The target is an HTH MerR-type domain from a Bacillota protein: MTISEVSTKFDLSQDTLRYYERIGLIPPVNRNKNGIREYTEEDCKWVDFIKCMRQSAGLPVEVLIEYVGLFQQGGPED

The starting binder is a nanobody, numbered sequentially along its chain: QVQLVESGGGLVQAGGSLRLSCAVSGRTSSISFVGWFRQAPGKEREFVAGIAWLIGFPYVADSAKGRFTISRDNAKNSVYLQMDSLKPEDTALYYCAARRPGSDYSFLSPYAYNYWGQGTQVTVSS

Structure prediction before any mutation:
């Protein structure tokens, strides 16, 4: 999916999606051969998770960045 | 298709504990979140606790915080709700549910969930 399609699907601005990637809230999104962001199904699960925690659970960005960083480094055991 | 089967409900005295299990099967790669909801007679289904399927991040509703713990066993594709210090007010039919990514509804809303189990009864006597 393109960033525009993800933006529509999740009701998040393209600037918000770029910001989330830039600060490490979501993992880096691969670019296709033309240099355009190509969101996978797994990327969409990350976007859904961050949206849910930010908007519905009200968790601060700083808390979520720390958790995502720990998960990417091997994560805590269950 | 995703199937959910709850177990572990029963009758317990106030202050007691129960552990609910939700076995998740089918196309489990298609879901983003698994949640526990409960419904007391005459009431709407309410969110109790949930877990992000991809990364195992737990979230517990304020009414259950400190008493209930949610966890996942990835090897068994199962989600567990450990319920401690149970109160008569916890008496309800408990449902396991799974959501796909991109719902317009909050993950706290039952409307955000695509797949539902049959429910398991929890009864807490005073």
């Amino acid at each position: 999916m393109t960033i525009s399609e993800v933006s529509t699907k999740f009701d998040l601005s393209q600037d918000t999606l770029r910001y989330y990637e830039r600060i490490g809230l979501i993992p880096p999104v691969n670019r296709n051969k033309n240099g355009i962001r190509e969101y996978t199904e797994e990327d969409c699960k990350w976007v859904d998770f961050i949206k849910c925690m930010r908007q519905s659970a009200g968790l601060p960005v700083e808390v979520l960045i720390e958790y995502v960083g720990l998960f990417q480094q091997g994560g805590p055991e269950d | 298709q995703v199937q959910l089967v709850e177990s572990g409900g029963g009758l317990v005295q106030a202050g007691g504990s129960l552990r609910l299990s939700c076995a998740v099967s089918g196309r489990t790669s298609s879901i983003s979140f698994v949640g526990w909801f409960r419904q007391a007679p005459g009431k709407e289904r309410e969110f109790v606790a949930g877990i992000a399927w991809l990364i195992g991040f737990p979230y517990v509703a304020d009414s259950a915080k400190g008493r209930f713990t949610i966890s996942r066993d990835n090897a068994k594709n199962s989600v567990y709700l450990q319920m401690d210090s149970l109160k008569p007010e916890d008496t309800a039919l408990y449902y396991c549910a799974a959501r796909r990514p991109g719902s317009d509804y909050s993950f706290l809303s039952p409307y955000a969930y695509n797949y539902w189990g049959q429910g398991t009864q929890v009864t807490v006597s005073s």

The site is mostly helical. The target's W46, F49, M53 and Y67 offer a hydrophobic surface, with charged E42, K45 and D48 nearby, and all three of the nanobody's CDR loops reach it. Every structure and binding effect here, however plausible, is computed rather than measured.

Problem: The first candidate makes the binder edits I55A, Y59D and R99I. I55 rests against the target's W46, F49, Y67 and F71, Y59 touches target A57, and R99 forms a salt bridge with target D48. Hypothetically, would these edits leave the nanobody worse at binding the target, or better?

Solution: Worse, by prediction, with no reliable pose. Losing hydrophobic bulk and a charge pair together is a plausible cause, though no single edit can be blamed.

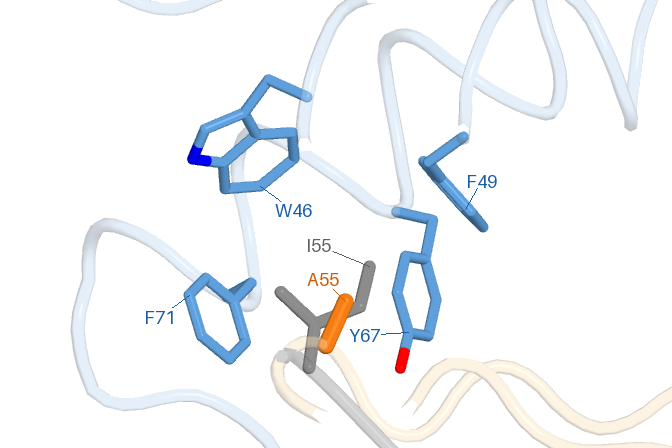
I55A overlaid on the earlier pose by target W46, F49, Y67 and F71, with the old side chain gray, the new one orange and target residues blue. Only one of the repeated predictions is pictured each time, with dashes for its possible hydrogen bonds; the text follows the consensus of the predictions, so the two can differ.

Problem: Binder S29 makes a backbone hydrogen bond with target K45, and F107 lies against target C52, M53, S56 and A57. With S29M and F107K, is binding tightened or loosened?

Solution: Loosened, the model suggests, and the placement is uncertain. Lysine's charge may sit poorly on that uncharged patch.

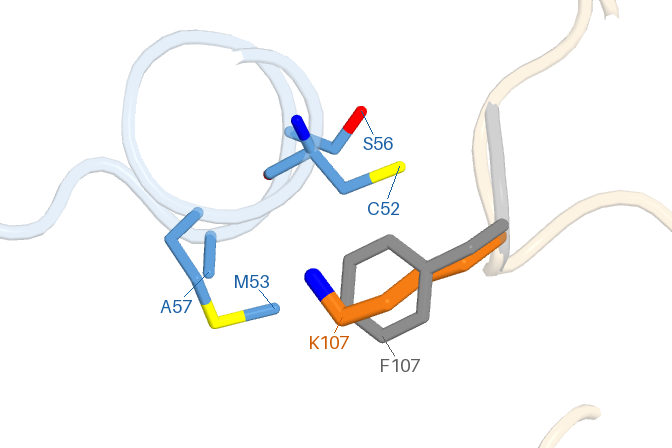
F107K overlaid on the earlier pose by target C52, M53, S56 and A57.

Problem: Binder F57 nestles among target F49, M53, L59 and Y67, while P101 touches target F10 and D48. Is binding preserved, improved or reduced after F57Y and P101S?

Solution: Predicted binding is reduced, without a trustworthy pose. Serine offers less nonpolar surface than proline and may slacken CDR3, but the edits cannot be separated.

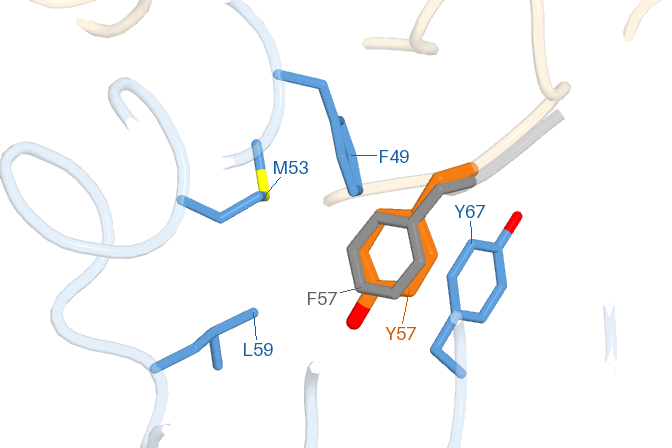
F57Y beside target F49, M53, L59 and Y67.

Problem: S29N, F57Y and F107W alter the binder's link to target K45 and both phenylalanines flanking target M53. Stronger binder, weaker binder or no change?

Solution: A weaker binder is predicted, with no dependable geometry. Tryptophan may be too large for position 107, although either companion could contribute.

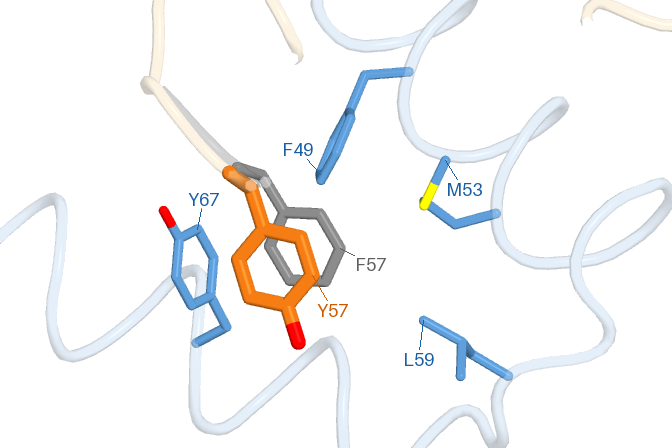
F57Y overlaid on the earlier pose by target F49, M53, L59 and Y67.

Problem: Binder L54 touches target E42 and W46, and F107 covers the patch around target C52. What do L54I and F107Y do to the strength of the complex?

Solution: They weaken it in the model, which settles on no clear pose. Even an added hydroxyl or a shifted branch may upset a close fit. The starting design remains the current lead.

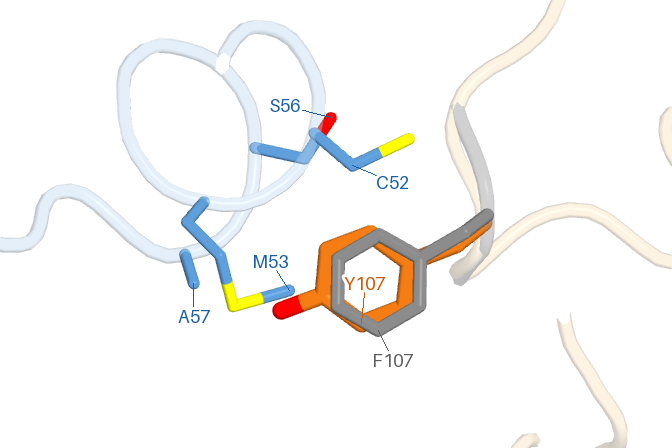
F107Y overlaid on the earlier pose by target C52, M53, S56 and A57.

Problem: P101M replaces the binder proline that lies against target F10 and D48. With this edit alone, would the nanobody hold its target worse or better?

Solution: Better, the prediction says, and this becomes the current lead. M101 meets target C44, K45 and D48, while binder L54 shifts from target E42 to K45. The long, flexible methionine probably reaches surface that proline cannot.

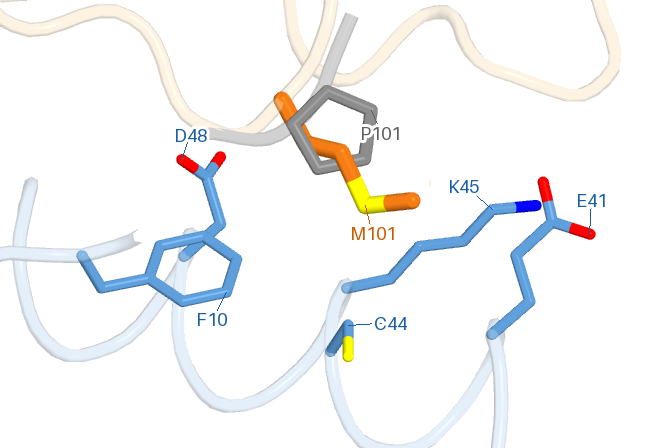
P101M among target F10, E41, C44, K45 and D48.

Problem: F107S removes the binder's ring from target C52, M53, S56 and A57. Is binding tightened or loosened?

Solution: Greatly loosened, according to the prediction, with no convincing pose. Because this edit stands alone, it points to F107 as an anchor that a small polar residue cannot replace.

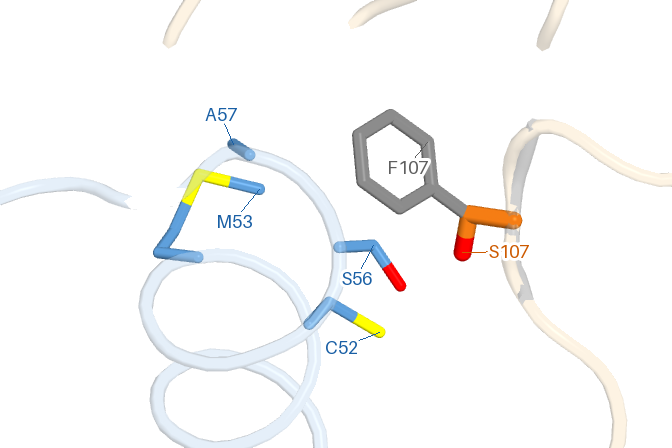
F107S overlaid on the earlier pose by target C52, M53, S56 and A57.

Problem: Binder G102 has a backbone hydrogen bond to target D48, and S106, next to F107, hydrogen-bonds to target S56. Is binding preserved, improved or reduced after G102S, S106A and F107R?

Solution: It is predicted to be sharply reduced, and the pose is unresolved. Trading the ring for a charge is a likely cause, though S106's hydroxyl goes too.

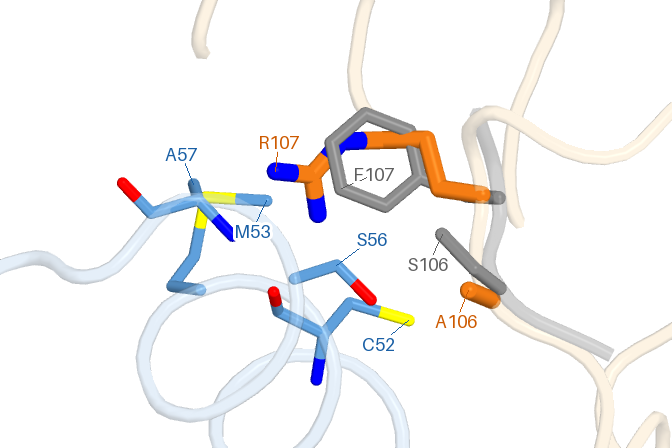
F107R and S106A overlaid on the earlier pose by target C52, M53, S56 and A57.

Problem: A52L enlarges a binder residue touching target F49, while S106P and F107L change the pair beside target S56. Stronger, weaker or unchanged?

Solution: Far weaker in the model, again without a credible pose. Crowding at 52, a constrained backbone at 106 and the missing ring could each matter.

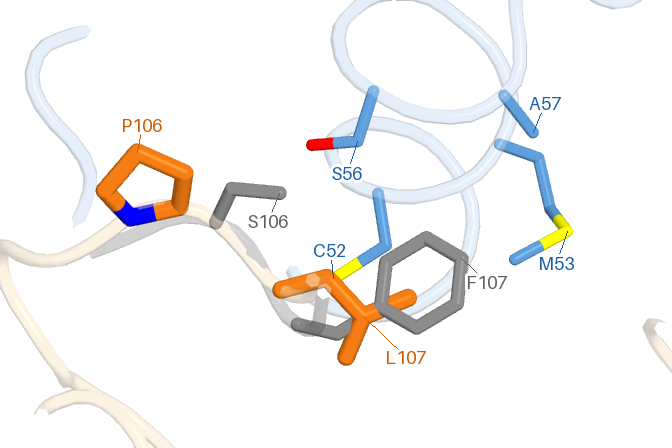
F107L and S106P overlaid on the earlier pose by target C52, M53, S56 and A57.

Problem: Binder I55 sits among target W46, F49, Y67 and F71. What does I55W do to the complex?

Solution: Nothing notable for predicted strength, so the lead stays. W55 keeps those neighbors and adds target K45 and a backbone hydrogen bond to Y67, but binder L54 loses target W46. The gains and loss may cancel.

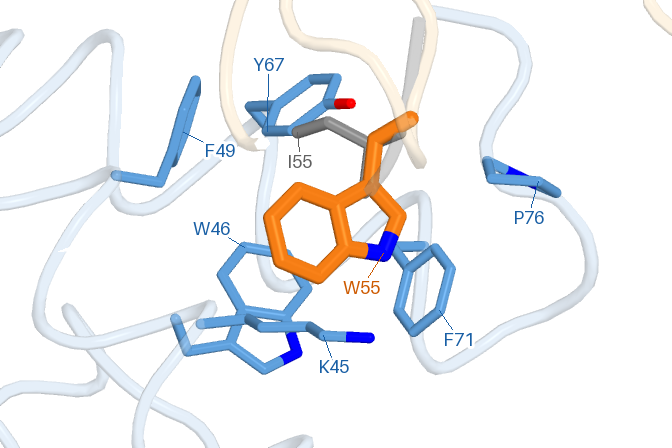
I55W among target K45, W46, F49, Y67, F71 and P76.

Problem: Binder F33 only grazes target M53, L54 lies against target K45 and W46, and Y105 has no consistent partner. Would a candidate carrying F33W, L54Y and Y105E be worse at binding the target, or better?

Solution: Better, the model says, and all three enter the current lead. W33 rests on target F49 and M53. Y54 touches target K45 and E42, hydrogen-bonding to the latter, while E105 has no stable contact here. Binder I55 loses target F71 but gains a backbone hydrogen bond to Y67. The larger rings plausibly fill out the interface, though the credit cannot be divided.

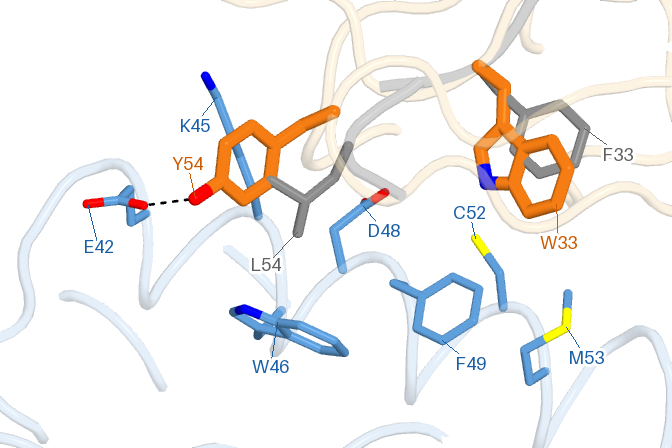
L54Y and F33W with target E42, K45, W46, D48, F49, C52 and M53.

Problem: Binder I55 now contacts target W46, F49 and Y67. With I55Y, is binding tightened or loosened?

Solution: Seemingly neither, by prediction, and isoleucine stays. Y55 adds target K45, F71 and a hydrogen bond to W46's backbone, but binder Y54 loses target E42 and binder S29 loses its bond to K45. As with tryptophan, extra bulk seems to gain contacts at its neighbors' expense.

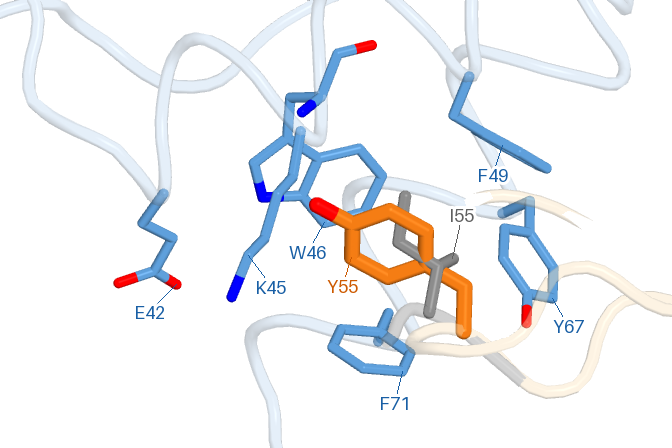
I55Y among target E42, K45, W46, F49, Y67 and F71.

Problem: Binder S30 just brushes target E41, and Y59 leans on target A57. Is binding preserved, improved or reduced after S30R and Y59L?

Solution: Reduced, as modelled. R30 forms a salt bridge with target E41 but also approaches the positive K9, and the binder's new L59 holds no steady contact. Repulsion or lost packing may outweigh the bridge.

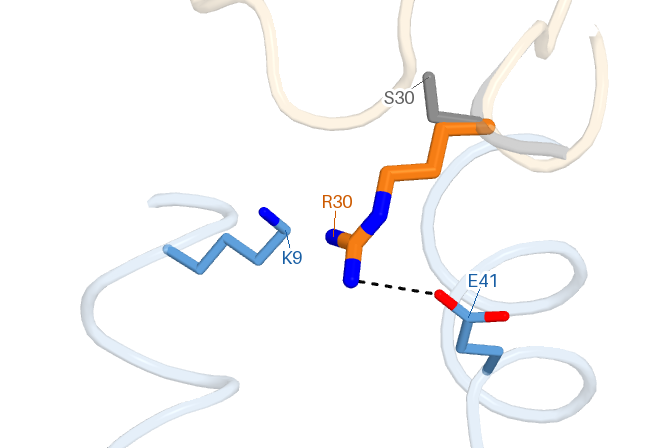
S30R near target K9 and E41.

Problem: F57W and F107L replace the binder rings against target F49, M53, L59 and Y67 and against target C52, M53, S56 and A57, respectively. Stronger, weaker or unchanged?

Solution: Weaker is the prediction. W57 adds target V63, but L107 makes only a backbone hydrogen bond to target S56. Binder D104 pairs with target K51 while nearing the like-charged D11. The binder's R99, S29 and M101 lose their links to target D48, K45 and C44, respectively. Leucine apparently cannot supply the ring's packing, though W57 may also shift the fit.

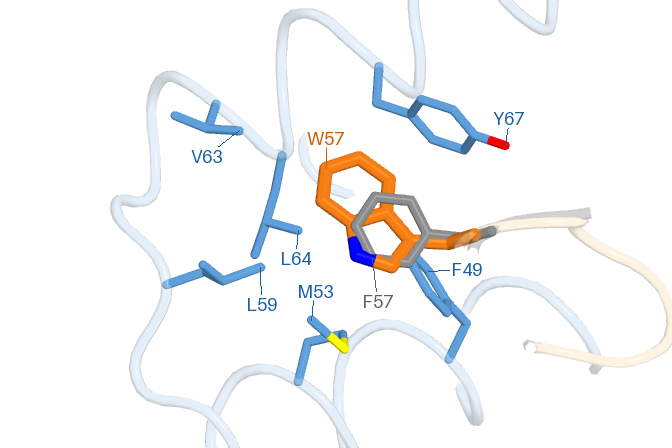
F57W among target F49, M53, L59, V63, L64 and Y67.

Problem: Binder F57 sits among target F49, M53, L59 and Y67, and S106 hydrogen-bonds to target S56. What do F57Y and S106R do to the complex?

Solution: They strengthen it in the model, giving a new current lead. Y57 keeps the same neighbors, and R106 only skims target S56. Binder S103 gains contact with target F10 and backbone hydrogen bonds to K9 and K51, so CDR3 may be better seated. The edited residues' own contacts do not explain the gain. F57Y's earlier setbacks may have come from its companion edits or the different background.

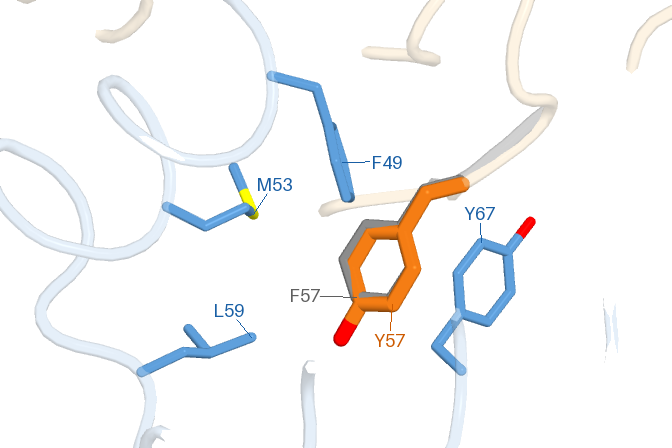
F57Y beside target F49, M53, L59 and Y67.

Problem: Binder S32 hydrogen-bonds to target D48, and M101 now spans target F10, C44, K45 and D48. Given S32Q and M101Y, would the nanobody grip the target worse or better?

Solution: Much worse, by prediction. Q32 keeps the bond, but Y101 loses target F10 and C44. The binder's R99, S29 and S103 lose their bonds to target D48, K45 and K9, respectively, despite small gains at Y57 and R106. Two larger side chains probably crowd the area around D48.

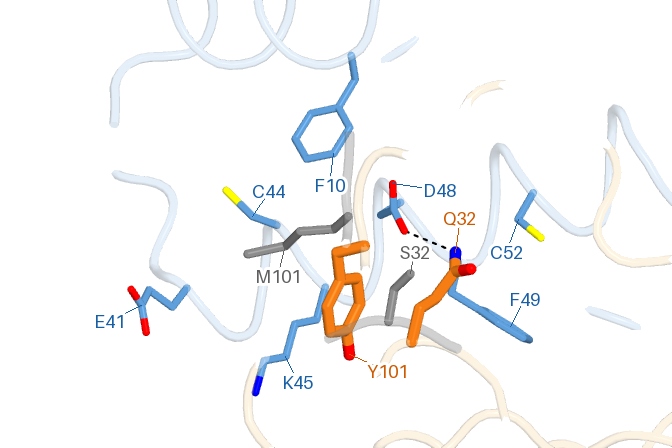
M101Y and S32Q with target F10, E41, C44, K45, D48, F49 and C52.

Problem: Binder G102 holds target D48 through a backbone hydrogen bond. With G102S, is binding tightened or loosened?

Solution: Neither, as far as the model shows, and glycine stays. The bond survives, presumably because it needs no binder side chain, although binder S103 loses its link to target K9.

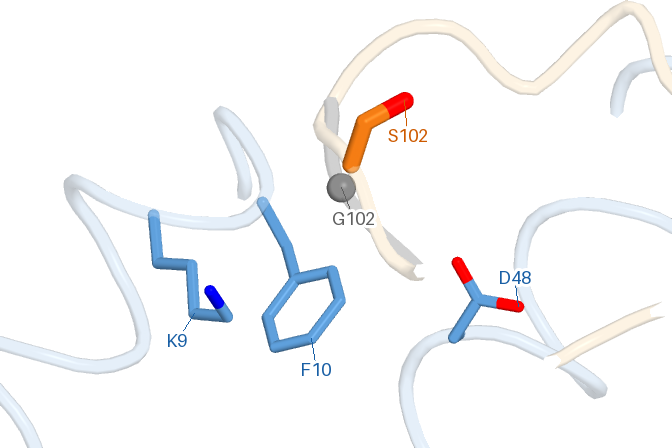
G102S near target K9, F10 and D48.

The best design overall carries F33W, L54Y, F57Y, P101M, Y105E and S106R: QVQLVESGGGLVQAGGSLRLSCAVSGRTSSISWVGWFRQAPGKEREFVAGIAWYIGYPYVADSAKGRFTISRDNAKNSVYLQMDSLKPEDTALYYCAARRMGSDERFLSPYAYNYWGQGTQVTVSS

Its predicted binding is far better than the start's, with a confidently modelled interface. In this complex, binder E105 does engage the target, forming a salt bridge with K51 and touching C52, Q55 and S56.

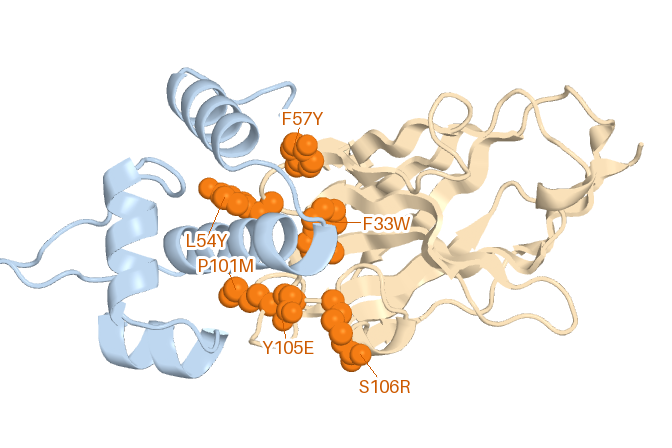
The whole final complex, with the target pale blue, the binder pale orange and the changed side chains as orange spheres.

For this target, the predictions favor hydrophobic coverage of W46, F49, M53 and Y67 by the binder's W33, I55 and Y57, with Y54 reaching the polar edge at target E42. Larger rings at binder position 55 bring no net gain. The predictions also favor phenylalanine at 107, since every candidate replacing it fares worse, though only serine is tested alone. Flexible methionine suits position 101, beside the hydrogen bonds and salt bridge that binder S32, G102 and R99 make to target D48. The predictions argue against crowding that network, stripping nonpolar surface from the core, or adding a charge that finds a like charge beside its partner.